Client: A leucine on one strand of my target, a phosphoesterase from the Terrabacteria group, lies against both a strand and a helix of a 91-residue minibinder. What suits the surface around it?

Target: MQEVIVVSDNHGEVQHCLSVQNMYPDAIYIHCGDTQLKLEETPGFIQVKGNNDWLLDLPKQRIVEIEGVKVMICHGDQKAFPLEKTLPEEAGRLGCTLVCYGHTHIPLIHIHKGVNCVNPGSSRPHGNRDMSPASYAYLVLDQGKVIRKEIRRFK

Starting binder: GRVTYTLLSFSYEKERDEDGDLYVTFKIDVRDDDGDESKLQRVIVINPENPFTPDDVLNDLRIIFGVGPDEDDDLMNDLADRIYAFFAANV

Consultant: Every structure and outcome here is computed, and none has been checked by experiment. That leucine is the target's Leu108, which forms a nonpolar patch with Ile106. The binder's third strand pairs with the backbone of target Ile109 and Ile111, and charged residues flank the site. Each trial edits the best design so far, called the template.

Client: The first edit is Phe52Arg, in a binder loop where the phenylalanine rests against target Asp130 and Ser132. What happens?

Consultant: Predicted affinity increases greatly, and this becomes the template. The arginine forms a salt bridge with target Asp130 and a hydrogen bond to its backbone, while contacts also appear at target Pro82, Glu84 and Lys85. A positive hydrogen-bond donor probably suits this acidic spot better than an aromatic ring.

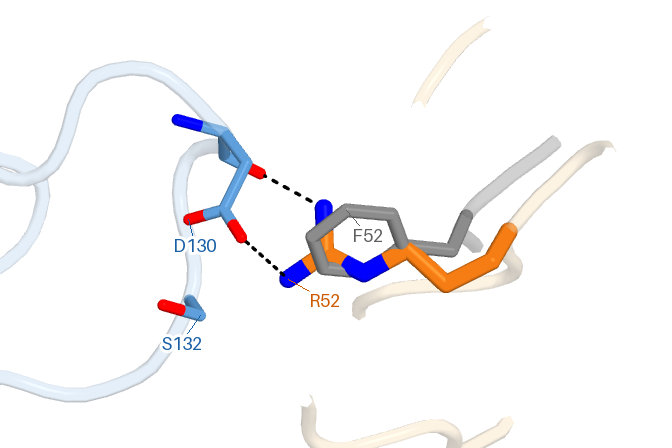
Phe52Arg beside target Asp130 and Ser132, with the old side chain gray, the new one orange and target residues blue. Only one of the repeated predictions is pictured each time, with dashes for its possible hydrogen bonds; the description keeps to bonds found in a majority of the models.

Client: What about Asp29Thr? That aspartate, on the binder's second strand, has no lasting contact with the target.

Consultant: It comes out ahead in the prediction and is carried forward. The threonine has no steady partner either, but binder Tyr5 and Phe65 now lean on target Glu84. The effect may be indirect, since threonine generally favors strands more than aspartate does.

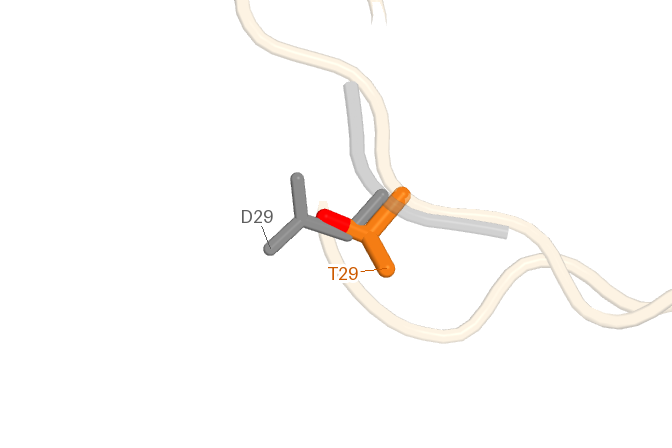
Asp29Thr, with no target residue near enough to draw.

Client: Binder Asn47, in a loop, also lacks a steady partner. How does Asn47Arg do?

Consultant: It scores level with the template, which stays. The arginine reaches target Pro133, and binder Val43 meets target Ile151, but these extra contacts bring no clear predicted benefit.

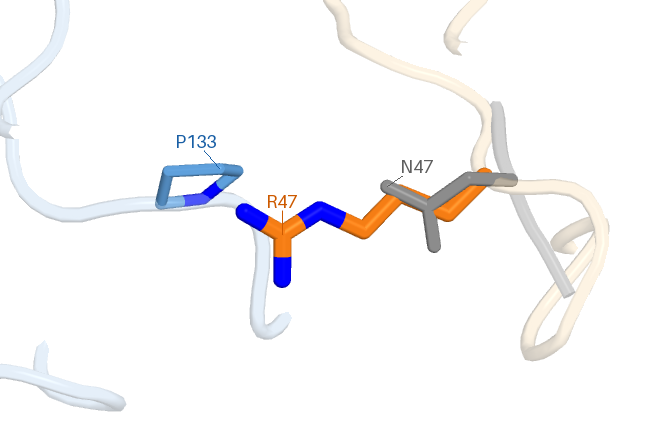
Asn47Arg beside target Pro133.

Client: Next come Tyr23Glu, Val45Arg and Asn50Tyr together. The old residues lie against target Arg153, Pro133 and Met131, respectively.

Consultant: Predicted affinity is about unchanged, so none is kept. Binder Glu23 gains a salt bridge to target Arg153, but binder Arg45 puts a positive charge near that same arginine. The backbone hydrogen bond from binder Val43 to it disappears, and the new tyrosine finds no partner. Gains and losses may cancel.

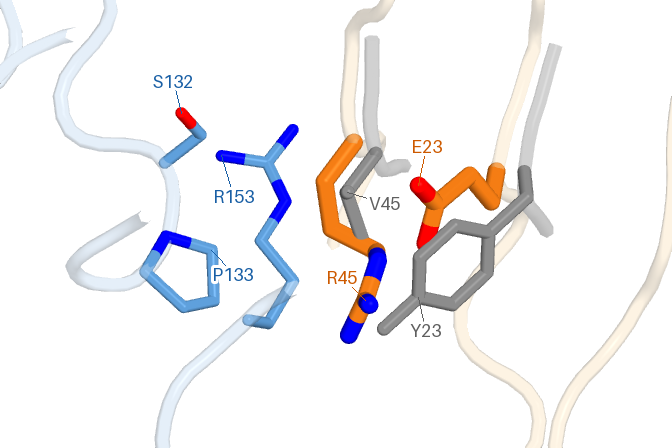
Val45Arg and Tyr23Glu with target Ser132, Pro133 and Arg153.

Client: And Asn59Asp, on the binder's first helix, where the asparagine only grazes target Arg129?

Consultant: It is expected to make little difference, and the template stands. A negative charge near an arginine looks attractive, but the aspartate remains at the fringe and forms no salt bridge.

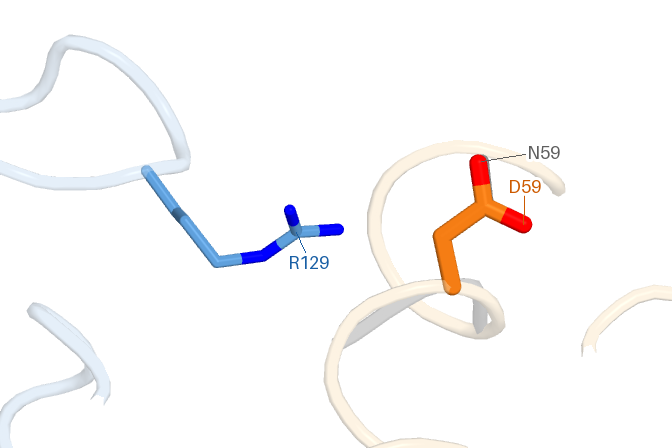
Asn59Asp near target Arg129.

Client: Binder Leu40, on the third strand, sits against target Leu108 and His110. What does Leu40Gly do?

Consultant: Predicted affinity decreases sharply, and the edit is dropped. The binder can no longer be placed reliably on the target. Glycine removes the side chain covering those residues and makes the pairing strand more flexible, either of which could be responsible.

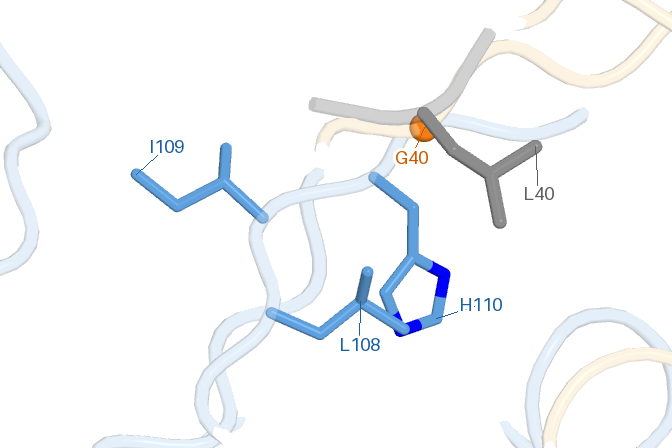
Leu40Gly laid onto the template's pose, with target Leu108, Ile109 and His110.

Client: How about Val3Ile, Arg42Ile and Asn50Asp? The valine touches target Pro82 and Lys85, and the asparagine target Met131. The arginine lies across target Ile106 and Leu108, hydrogen-bonds to the Pro107 backbone and pairs with Asp130, though it is near Arg153.

Consultant: This set scores far below the template and is discarded. Binder Ile3 keeps the valine's contacts, but Ile42 only skims the target's nonpolar patch and Asp50 loses hold. Packing on target Glu84 also thins. These losses plausibly add up, though no single edit can be blamed.

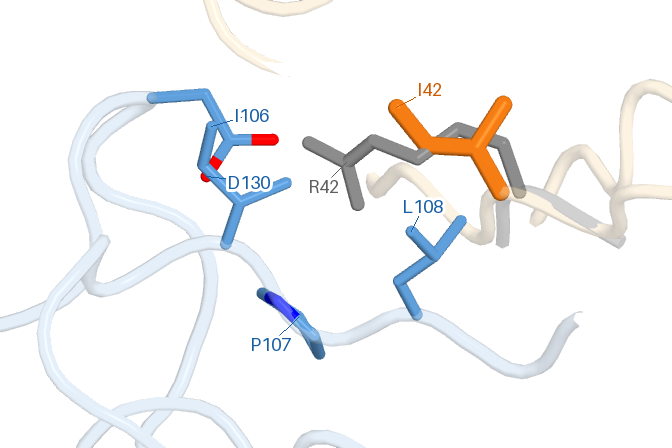
Arg42Ile with target Ile106, Pro107, Leu108 and Asp130.

Client: Another trial combines Ser38Tyr, Gln41Lys and Asp60Tyr. The serine hydrogen-bonds to target Glu84 and His112, and the glutamine pairs backbones with target Ile109. The aspartate touches target Ile106 and forms a salt bridge with Arg129.

Consultant: Together they are expected to hurt badly, and are not kept. The binder adopts a different pose, with both tyrosines bonding to the backbone of target Gly44 and the lysine making no stable contact. Perhaps bulky rings cannot replace the small polar groups that help position the binder, but the edits are not tested separately.

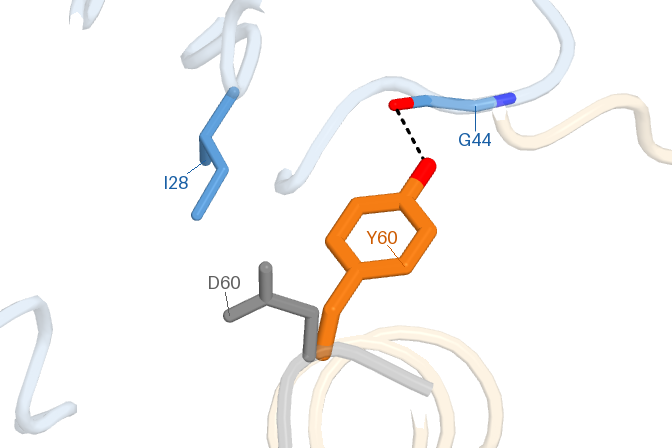
Asp60Tyr with target Ile28 and Gly44, the old binder laid onto the variant's pose.

Client: Binder Asp34, in a loop, makes a salt bridge with target Lys85 but sits near the like-charged Glu89. What of Asp34Trp?

Consultant: It comes out far behind in the prediction, so the aspartate stays. No dependable binding arrangement emerges. The lost charge pair is a likely cause, although this trial alone cannot separate that from tryptophan's bulk.

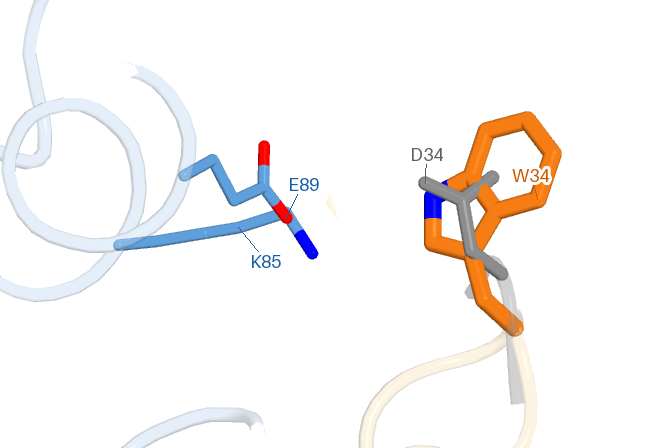
Asp34Trp with target Lys85 and Glu89.

Client: Now Asn50Asp, Ile63Gln and Ile64Arg. The asparagine touches target Met131. Both helix isoleucines contact target Ile106, with the first also reaching Arg129 and the second Leu108.

Consultant: There is a large decrease in predicted affinity, and the template is unchanged. The pose is too uncertain to read contacts from. Putting polar and charged groups over a nonpolar patch is probably costly, though the loop edit may contribute.

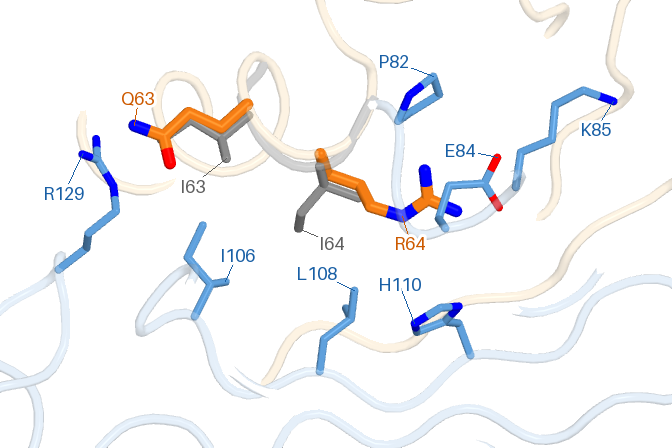
Ile63Gln and Ile64Arg laid onto the template's pose, with target residues including Ile106, Leu108 and Arg129.

Client: What about Gln41Met, Arg42Leu and Val43Pro, along the third strand? The glutamine and valine make backbone hydrogen bonds to target Ile109 and Arg153, respectively. The arginine spans target Ile106, Pro107, Leu108 and Asp130.

Consultant: The trio scores above the template and replaces it. Both of those hydrogen bonds survive. The methionine adds packing on target Ile109, the leucine rests on target Leu108, and the proline fits against target Pro107 and Ile151. Added nonpolar contact, and perhaps less repulsion near target Arg153, seems to outweigh the lost salt bridge. The credit belongs to the group, but it shows that binder Arg42 is replaceable.

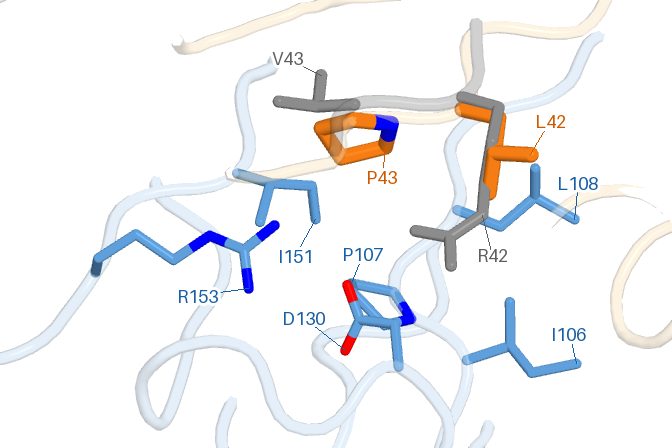
Arg42Leu and Val43Pro with target residues including Pro107, Leu108, Ile151 and Arg153.

Client: Then Asp36Ser, Lys39Leu and Ile64Met? The aspartate forms a salt bridge with target Lys113, the lysine pairs backbones with target Ile111, and the isoleucine covers target Ile106 and Leu108.

Consultant: Predicted affinity decreases, and these are left out. The serine loses the salt bridge, while the leucine preserves the backbone pairing. The methionine keeps target Leu108 but trades Ile106 for Leu83 and His110. Either the missing charge or the shifted packing could explain it.

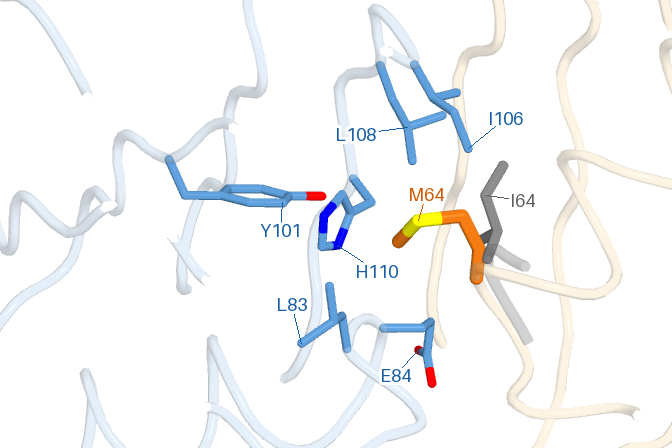
Ile64Met with target residues including Leu83, Ile106, Leu108 and His110.

Client: On the binder's helix, consider Asp60Glu, Ile63Val and Phe65His. The aspartate pairs with target Arg129, the isoleucine contacts target Thr104, Ile106 and Arg129, and the phenylalanine just brushes target Pro82.

Consultant: This variant falls far behind in the prediction and is set aside. It has no trustworthy pose, so contacts cannot explain the result. Two edits are conservative, but even one carbon more or less may disturb a fit, and the histidine could affect the binder's own packing.

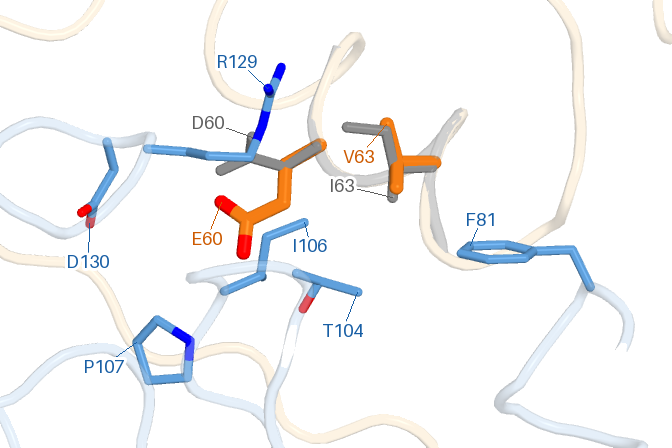
Ile63Val and Asp60Glu laid onto the template's pose, with target residues including Thr104, Ile106 and Arg129.

Client: And Ile63Tyr alone, starting from those same isoleucine contacts?

Consultant: Predicted affinity holds about steady, so the isoleucine remains. The tyrosine keeps all those partners and adds target Phe81, while binder Asn50 slips off target Met131. There appears to be room for a ring here, without a clear reward.

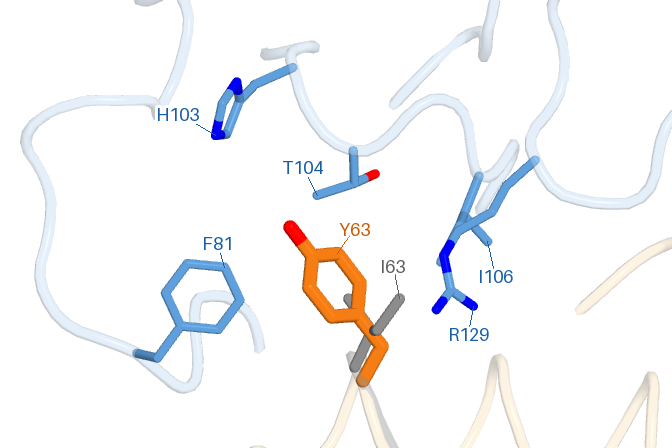
Ile63Tyr with target Phe81, His103, Thr104, Ile106 and Arg129.

Client: What does Asp34Ile do to the binder loop that pairs with target Lys85?

Consultant: It is expected to hurt greatly and is not adopted. The isoleucine finds no lasting contact, and packing on target Met131 and Thr104 is lost elsewhere. Two differently sized nonpolar replacements now fare poorly, which points to the aspartate's charge, or its role in shaping the loop, more than to bulk alone.

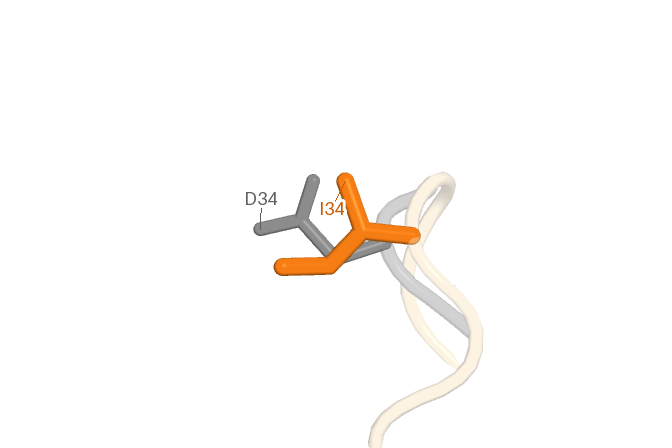
Asp34Ile, the old binder laid onto the variant's pose, with no target residue near enough to draw.

Client: How do Pro43Asp, Asn50Val and Ile64Tyr fare together? The strand proline lies against target Pro107 and Ile151, and its backbone hydrogen-bonds to target Arg153. The loop asparagine touches target Met131, and the helix isoleucine covers target Ile106 and Leu108.

Consultant: They score far below the template, and none is carried forward. The binder's placement is too doubtful to assign new contacts. A charge against nonpolar target Pro107 and Ile151 may be unfavorable, and the tyrosine may crowd the patch around target Leu108, but the three edits' effects cannot be separated.

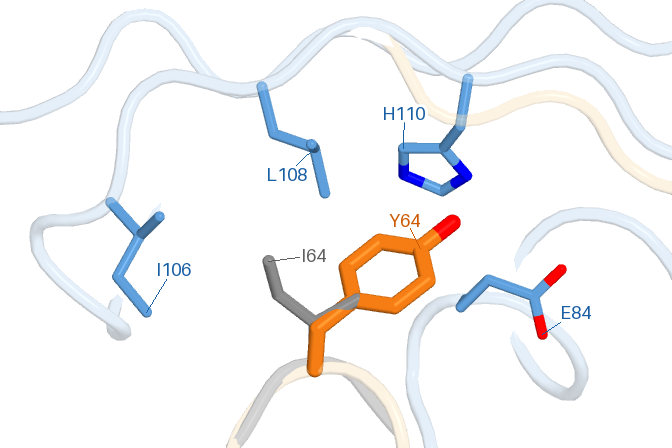
Ile64Tyr laid onto the template's pose, with target Glu84, Ile106, Leu108 and His110.

Client: Which design is best overall?

Consultant: The one carrying Asp29Thr, Gln41Met, Arg42Leu, Val43Pro and Phe52Arg. It scores far above the start, and its interface is confidently predicted.

Final binder: GRVTYTLLSFSYEKERDEDGDLYVTFKITVRDDDGDESKLMLPIVINPENPRTPDDVLNDLRIIFGVGPDEDDDLMNDLADRIYAFFAANV

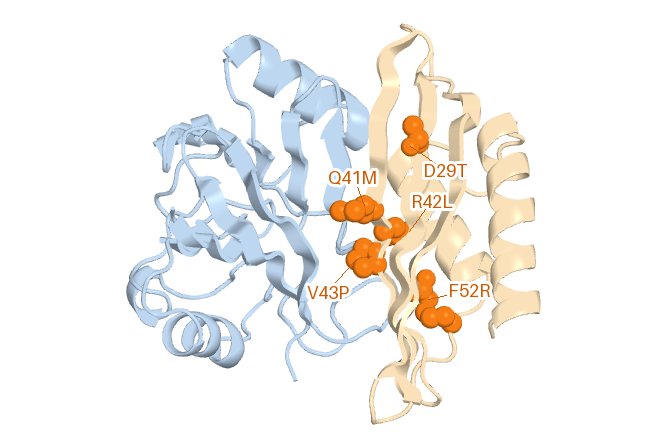
The whole final complex, with the target pale blue, the binder pale orange and side chains that differ from the start as orange spheres.

Client: So what does this target want from a binder?

Consultant: The predictions favor a strand paired with target Ile109 and Ile111 and lined with nonpolar side chains: binder Leu40, plus Met41, Leu42 and Pro43 as a set. Beside it, binder Ile63 and Ile64 cover the target's Ile106 and Leu108 patch, with tyrosine tolerated at 63.

Around that center they favor complementary charges. Single edits support binder Arg52 against target Asp130 and binder Asp34 against target Lys85, as well as binder Thr29 away from the contact surface. The case for keeping binder Asp36, Ser38 and Asp60, which face target Lys113, Glu84 and Arg129 respectively, rests only on combined edits.

They argue against glycine at binder position 40, nonpolar replacements at 34 and, less certainly, aspartate at 43, glutamine at 63 and arginine or tyrosine at 64. Simply adding a contact at the rim is not enough to raise predicted affinity.